The target is a cytochrome c from Tautonia, possibly a single domain of the protein. Its binding site is a helical surface that mixes charged and hydrophobic side chains.

Target sequence: MTAPRSRRPGPGLRWLALLVAGSALAISPAGRPASGGPQDPDSPQDPRTALMRQKLDHAQRILGGLTEGRFGPISRSARALEEISREAARHNLPTADYRRFSDEFRRLTASLAKHADAEDLDAATLAYVQLTINCVDCHKYVRIQTLPAGPPQ

The starting design, a 71-residue minibinder, meets it with two helices: NEYDGLTPEERQERIDDLEWYIRNNEEKIAAGKRLRRKTESRSLRRFFTRFVAAYKELRQDYKDELRMVQA

In silico complex, binder last:
Amino acid sequence: MTAPRSRRPGPGLRWLALLVAGSALAISPAGRPASGGPQDPDSPQDPRTALMRQKLDHAQRILGGLTEGRFGPISRSARALEEISREAARHNLPTADYRRFSDEFRRLTASLAKHADAEDLDAATLAYVQLTINCVDCHKYVRIQTLPAGPPQ
Amino acid sequence: NEYDGLTPEERQERIDDLEWYIRNNEEKIAAGKRLRRKTESRSLRRFFTRFVAAYKELRQDYKDELRMVQA
Repeated sequence: MTAPRSRRPGPGLRWLALLVAGSALAISPAGRPASGGPQDPDSPQDPRTALMRQKLDHAQRILGGLTEGRFGPISRSARALEEISREAARHNLPTADYRRFSDEFRRLTASLAKHADAEDLDAATLAYVQLTINCVDCHKYVRIQTLPAGPPQ
Repeated sequence: NEYDGLTPEERQERIDDLEWYIRNNEEKIAAGKRLRRKTESRSLRRFFTRFVAAYKELRQDYKDELRMVQA
């Protein structure tokens, strides 16, 4: 009795095996009570917090689309980010620098959507890197504007 | 062109913003070139080459718009 021999896996696939874990599970019971009261500044009902959660969700969807080569989801989420940025501008700092970061953010989301529509994965990936750098730079700017001045030690 | 409808103040604000974007992108280009020189990894050198090219393209778009605003 001879068992059939299995083929050796190709050398390029051994490191991809680690991505299988992690989707198995959000069996949540329904009904978590809403956190906080109406005056809670960290409430999901705060427009700034809600918009930041939406931006993060779409940025994660774009990364998923890039890794899977799915251009429709990239394009839709890039366009959603552009609209979220216009809405966020109504709730944030009325400074020239915030306007400049936000204008560049929207230009980059438009470029990302354009590259996704052209099915250019490399250009879309680089636009996503540029978008990420813009997000980080803007968040550093906002943190500095909102840090309390402490006494020197 | 599409900027002919701006007030003088709106036009100057756009010029100031575009000049700021160009300078900011030049800083990214310079940083990418420095990091490319410092790495011994062939794949990271290829990445920084593409990184620099992407920021040069964005900078060129801003320069083209600046030309249109000033025309």

All structures and outcomes here are model predictions, so experiments might show different effects on binding. Each trial edits the incumbent, the best design so far. Residues belong to the binder unless marked as the target's.

## Trial 1

Problem: What do Y55->V and D61->R do in helix 2?

Solution: The predicted effect is strongly negative, with no reliable placement on the target. Valine may be too short to replace Y55 against target Q130 and I133, while R61 could repel target R107.

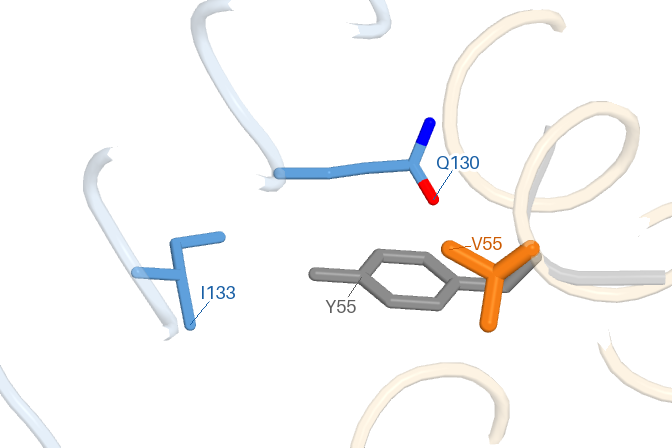
Y55->V near target Q130 and I133, with the old side chain gray, the new one orange and target residues blue. The close-ups each come from a single predicted structure, whose polar contacts are dashed; the text goes by what most predictions agree on, which may be fewer bonds.

## Trial 2

Problem: How do W20->S, Y55->W and L58->H fare across both helices?

Solution: The variant is predicted to bind far worse, and its docking is uncertain. Serine probably forfeits W20's packing against target R100 and F101, though either helix 2 edit could also contribute.

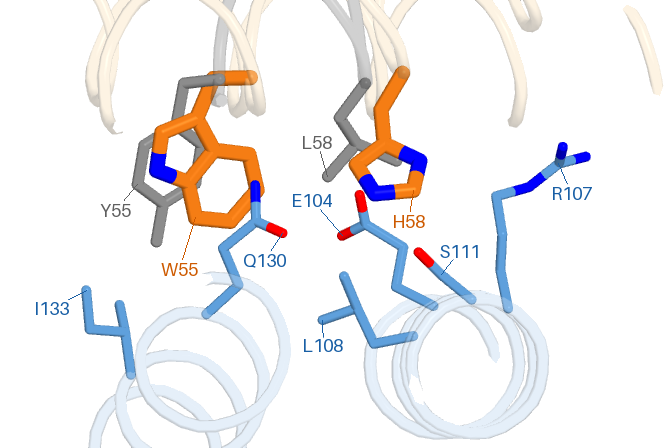
L58->H and Y55->W near target E104, R107, L108, Q130 and I133.

## Trial 3

Problem: What follows from F51->L, Y55->Q and L58->V in helix 2?

Solution: Predicted binding is worse. Positions 51 and 55 both lose target I133, although L51 reaches target L126. V58 only grazes the surface, as leucine did. Smaller side chains probably cover this hydrophobic patch less well.

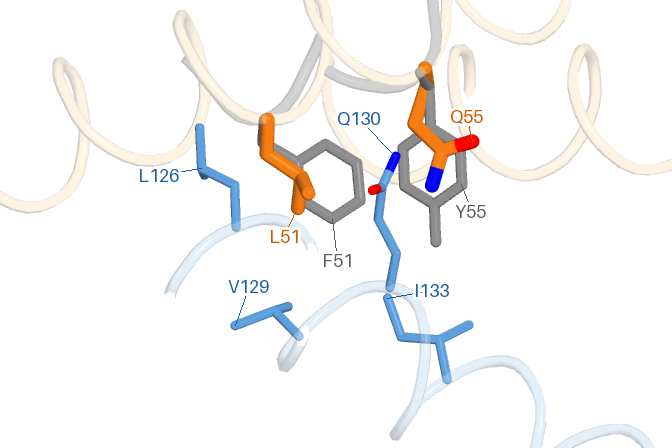
F51->L and Y55->Q beside target L126, V129, Q130 and I133.

## Trial 4

Problem: How does helix 1 respond to R14->H and K28->A?

Solution: The predicted effect is negative. The binder shifts, and neither new residue holds a lasting contact. Losing K28's salt bridge to target D137 may outweigh any relief from removing R14's positive charge near target R107.

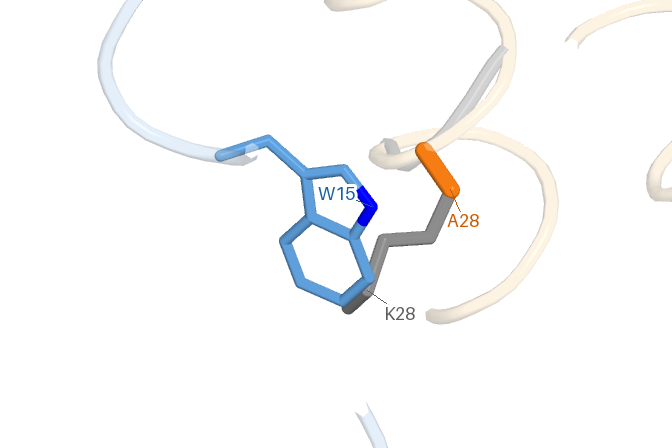
K28->A with target W15, the old binder overlaid on the new pose.

## Trial 5

Problem: What happens with R50->E and A54->I in helix 2?

Solution: This design is predicted to bind far worse. I54 adds packing against target L126 and Q130, but the binder moves and F51 leaves target V129. Position 50 loses its salt bridge to target D122, which glutamate may repel.

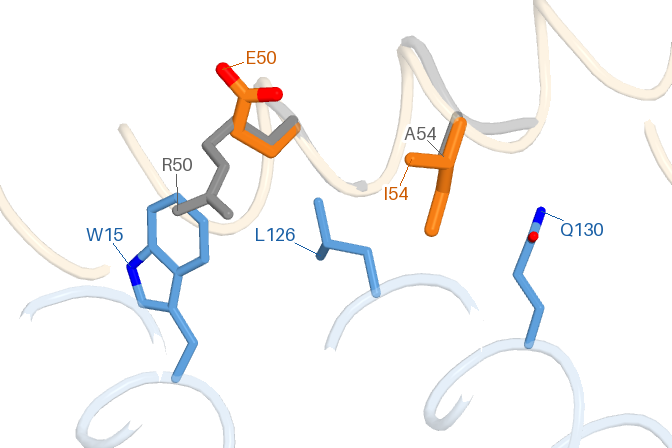
A54->I and R50->E with target W15, L126 and Q130, the old binder overlaid on the new pose.

## Trial 6

Problem: What about A54->M with E65->A on the same helix?

Solution: The pair has a negative predicted effect. M54 rests against target L126 and Q130 but loses the backbone hydrogen bond to the latter. A65 gives up a salt bridge to target R107. The added packing apparently cannot offset these losses.

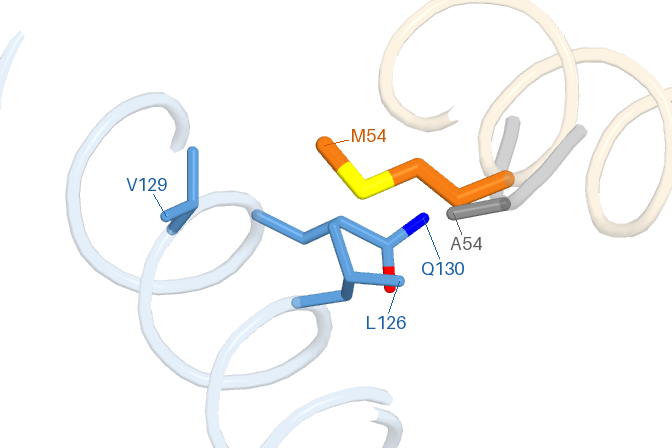
A54->M beside target L126, V129 and Q130.

## Trial 7

Problem: How do D17->Q and W20->K in helix 1 affect binding?

Solution: Predicted binding is far worse, and no convincing complex forms. The edits remove the charge that pairs with target R99 and R100 and the ring that lies against target R100 and F101. Lysine may also be repelled by those arginines.

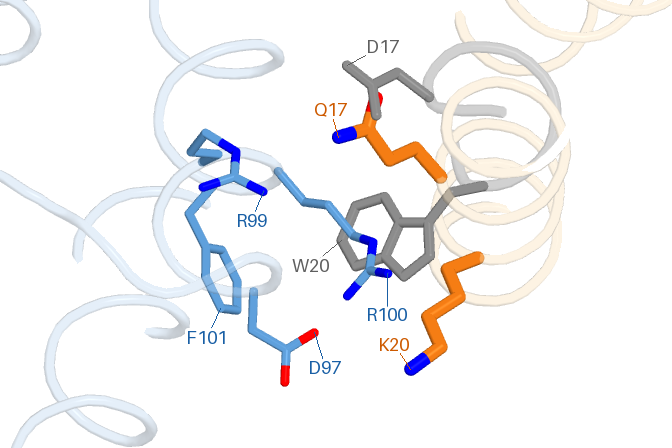
W20->K and D17->Q near target D97, R99, R100 and F101.

## Trial 8

Problem: What comes of D17->E in helix 1 with R50->W in helix 2?

Solution: The predicted effect is strongly negative, leaving the binder's position unresolved. Glutamate's extra length may misalign the charge facing target R99 and R100, and tryptophan cannot reproduce R50's salt bridge to target D122.

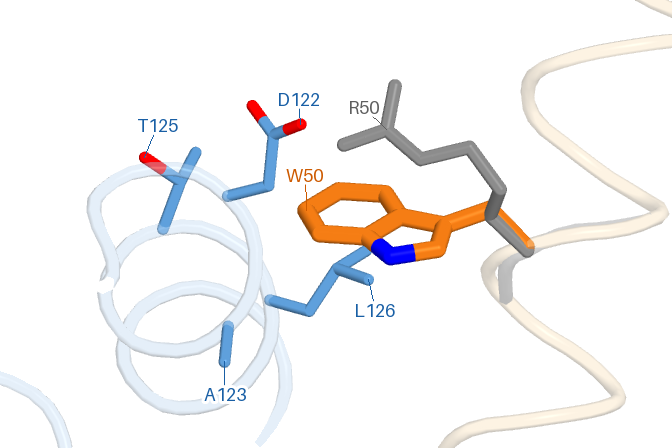
R50->W near target D122 and L126, the variant overlaid on the earlier pose.

## Trial 9

Problem: How do L58->Y and D61->E fare in helix 2?

Solution: The variant is predicted to bind better and becomes the incumbent. Both old residues only brushed the target. Y58 now packs against target R107 and L108 and hydrogen-bonds to target S111, while E61 forms a salt bridge with target R107.

Elsewhere, N24 gains a hydrogen bond to target E104 and F47 meets target L126, as R50 releases target D122 and L126. Longer reach may help, but neither edit can be credited alone.

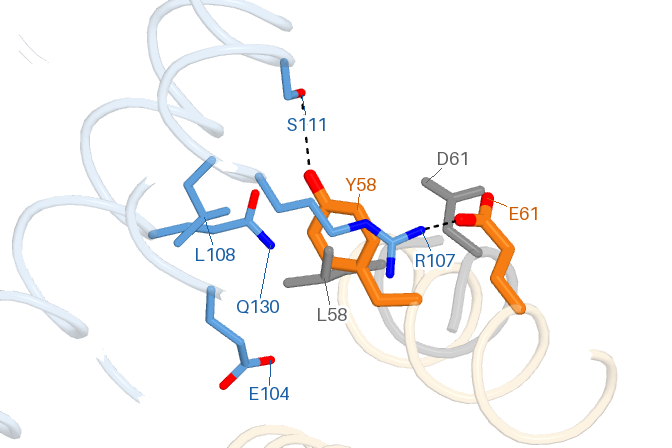
L58->Y and D61->E beside target R107, L108 and S111.

## Trial 10

Problem: What do D17->E and K28->L do in helix 1?

Solution: They make predicted binding far worse, with no dependable docking. Leucine cannot keep K28's salt bridge to target D137, and the longer acid may again fit target R99 and R100 poorly.

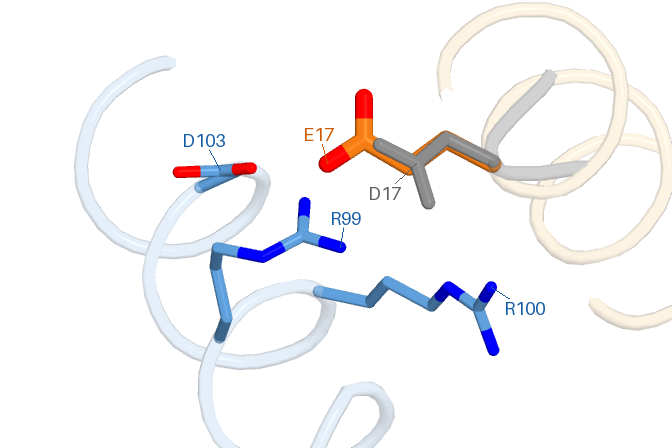
D17->E near target R99, R100 and D103, the variant overlaid on the earlier pose.

## Trial 11

Problem: What is the effect of D17->L, F51->Q and Y62->F across both helices?

Solution: The prediction is strongly negative, and the new contacts are uncertain. D17's charge, F51's hydrophobic ring against target L126 and I133, and Y62's hydrogen-bonding hydroxyl near target E104 and R107 all disappear. Any of these losses could matter.

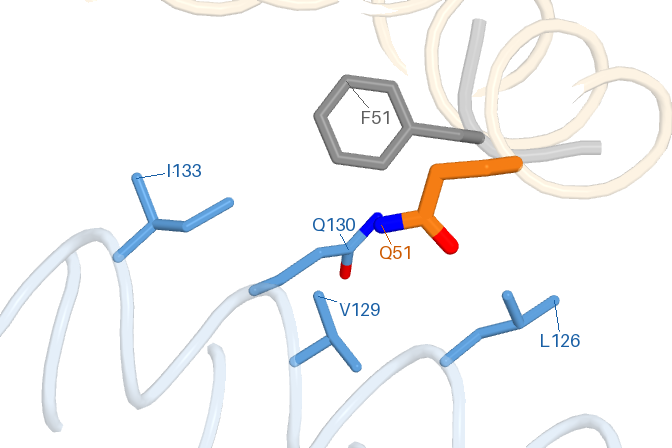
F51->Q near target L126, V129, Q130 and I133.

## Trial 12

Problem: What happens with N24->R in helix 1 and E40->Y in the loop?

Solution: The predicted effect is positive, and both edits carry forward. N24 offered a hydrogen bond to target E104. R24 forms salt bridges with target E104 and D137 and lies against target F101, although N25 and Y62 lose their hydrogen bonds to target E104. Position 40 has no lasting contact either way, so arginine spanning the acids is the likelier cause, though it is not tested alone.

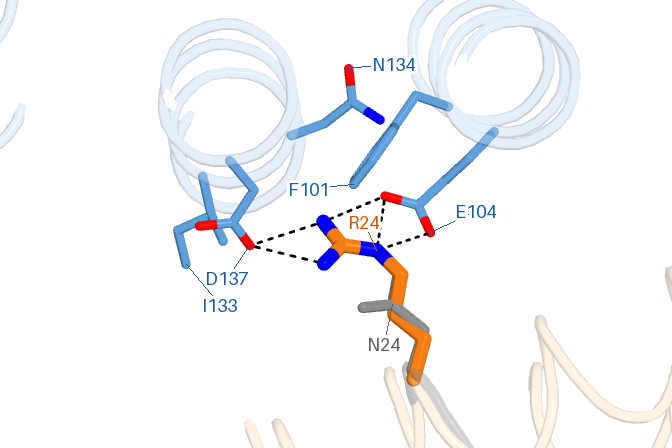
N24->R among target F101, E104 and D137, the old binder overlaid on the new pose.

## Trial 13

Problem: How do R24->L and Y55->F, one on each helix, compare with the incumbent?

Solution: The design is predicted to bind far worse and cannot be reliably placed. Leucine has no charge to offer target E104 and D137, a plausible cause. Removing Y55's hydroxyl near target Q130 may add to the cost.

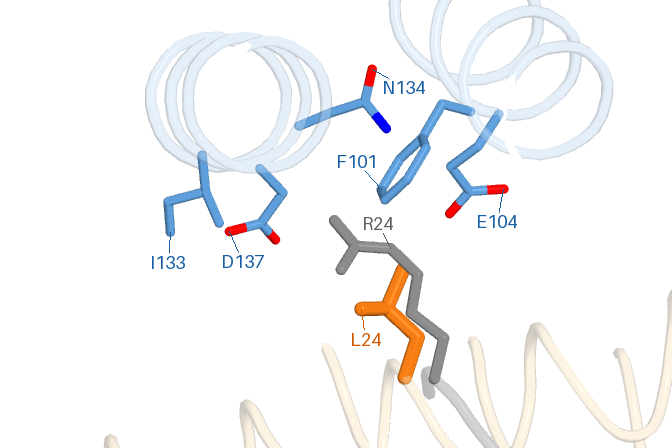
R24->L near target F101, E104 and D137.

## Trial 14

Problem: What follows from Y21->L and R34->E in helix 1, plus Y58->L in helix 2?

Solution: Predicted binding is better, and all three edits enter the incumbent. L21 stays against target R100 and trades a hydrogen bond to target D103 for packing. The restored L58 keeps target R107 and L108 and adds target E104, so tyrosine appears unnecessary there.

Position 34 stays off the interface. Elsewhere, R14 gains a salt bridge to target D103 and K28 leaves target I133. The leucines may let the helices seat better, but the contributions cannot be separated.

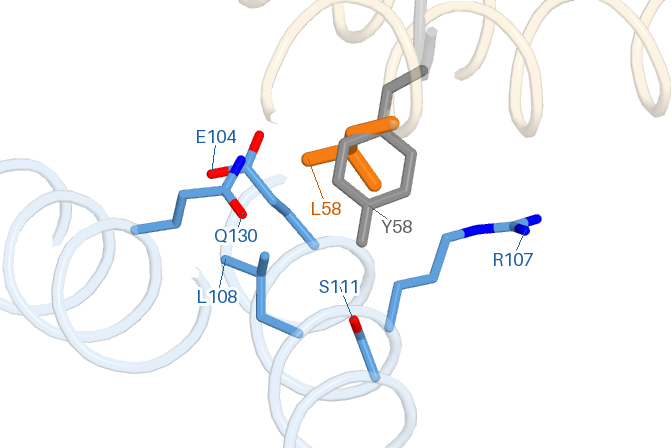
Y58->L beside target E104, R107 and L108.

## Trial 15

Problem: What does shortening two helix 2 acids, E61->D and E65->D, do?

Solution: Predicted binding is about unchanged, and the incumbent stays. D65 retains the salt bridge to target R107, while D61 hardly reaches it. The acid at 65 may suffice.

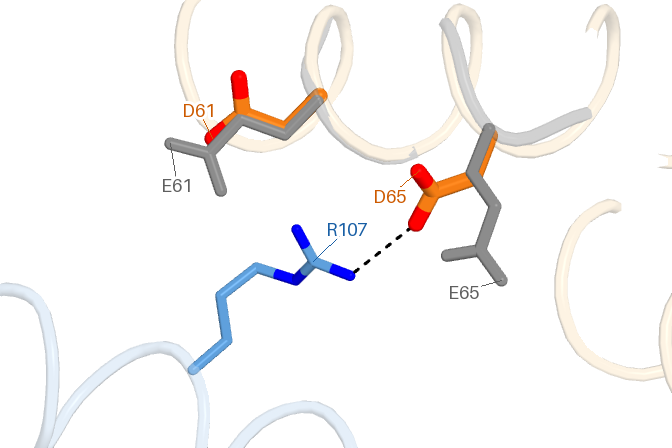
E65->D and E61->D beside target R107, the old binder overlaid on the new pose.

## Trial 16

Problem: What if E61->D comes with the loop edit Y40->K?

Solution: The predicted effect is roughly neutral, so neither edit is kept. Position 40 remains out of steady contact, and E61's salt bridge to target R107 again seems dispensable.

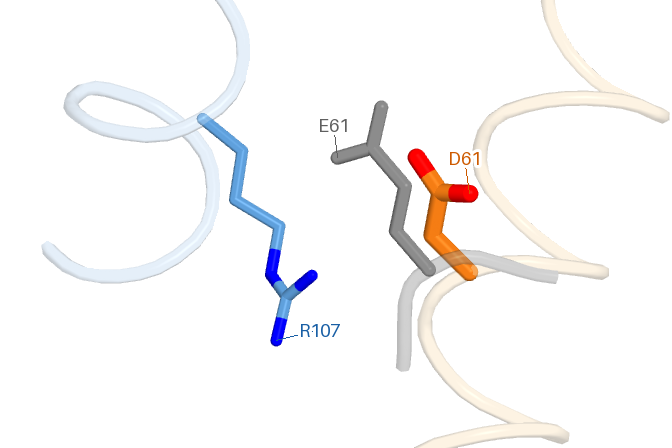
E61->D beside target R107.

## Trial 17

Problem: How do E13->Y and D17->E in helix 1 fare with R50->S in helix 2?

Solution: The variant is predicted to bind worse. Y13 replaces a salt bridge to target R99 with a hydrogen bond. E17 keeps its bridge to target R99 but loses the one to target R100, while S50 still touches target L126. Reduced charge pairing is a likely explanation.

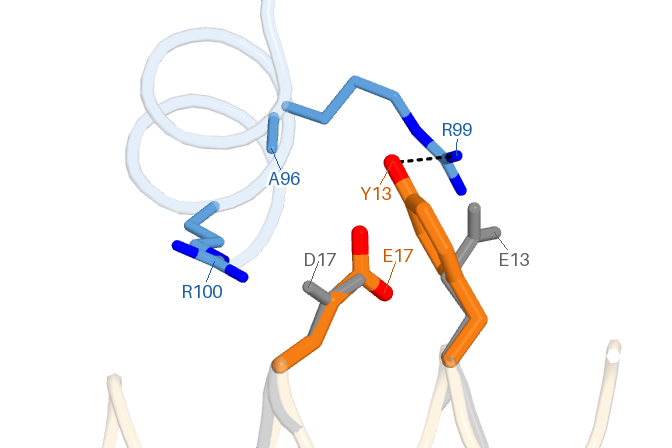
D17->E and E13->Y near target A96, R99 and R100, the old binder overlaid on the new pose.

## What the target wants

The best design comes from trial 14 and is predicted to bind far better than the start, with a confidently modelled interface. It carries Y21->L, N24->R, R34->E, E40->Y and D61->E.

Final sequence: NEYDGLTPEERQERIDDLEWLIRRNEEKIAAGKELRRKTYSRSLRRFFTRFVAAYKELRQEYKDELRMVQA

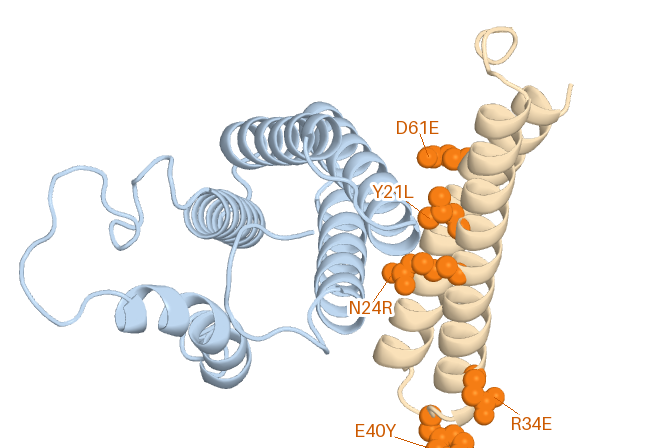
The final complex, with the target pale blue, the binder pale orange and side chains that differ from the start as orange spheres.

Because edits always come in groups, preferences at single positions are inferences. On helix 1, the predictions favor acids at 13 and 17, specifically aspartate at 17, facing target R99 and R100. They also favor W20 against target R100 and F101, leucine at 21, and positive side chains at 24 and 28 for the acidic patch of target E104 and D137.

On helix 2, they favor F47, F51 and Y55 over target L126, I133 and Q130, respectively. Around target R107, they favor L58, Y62 and an acid at 65. Acid length at 61 and 65 matters little, and loop position 40 appears tolerant.

The predictions argue against replacing D17, W20, F51 or Y55, removing the charge at 24 or 28, and, less clearly, replacing R50 or enlarging A54.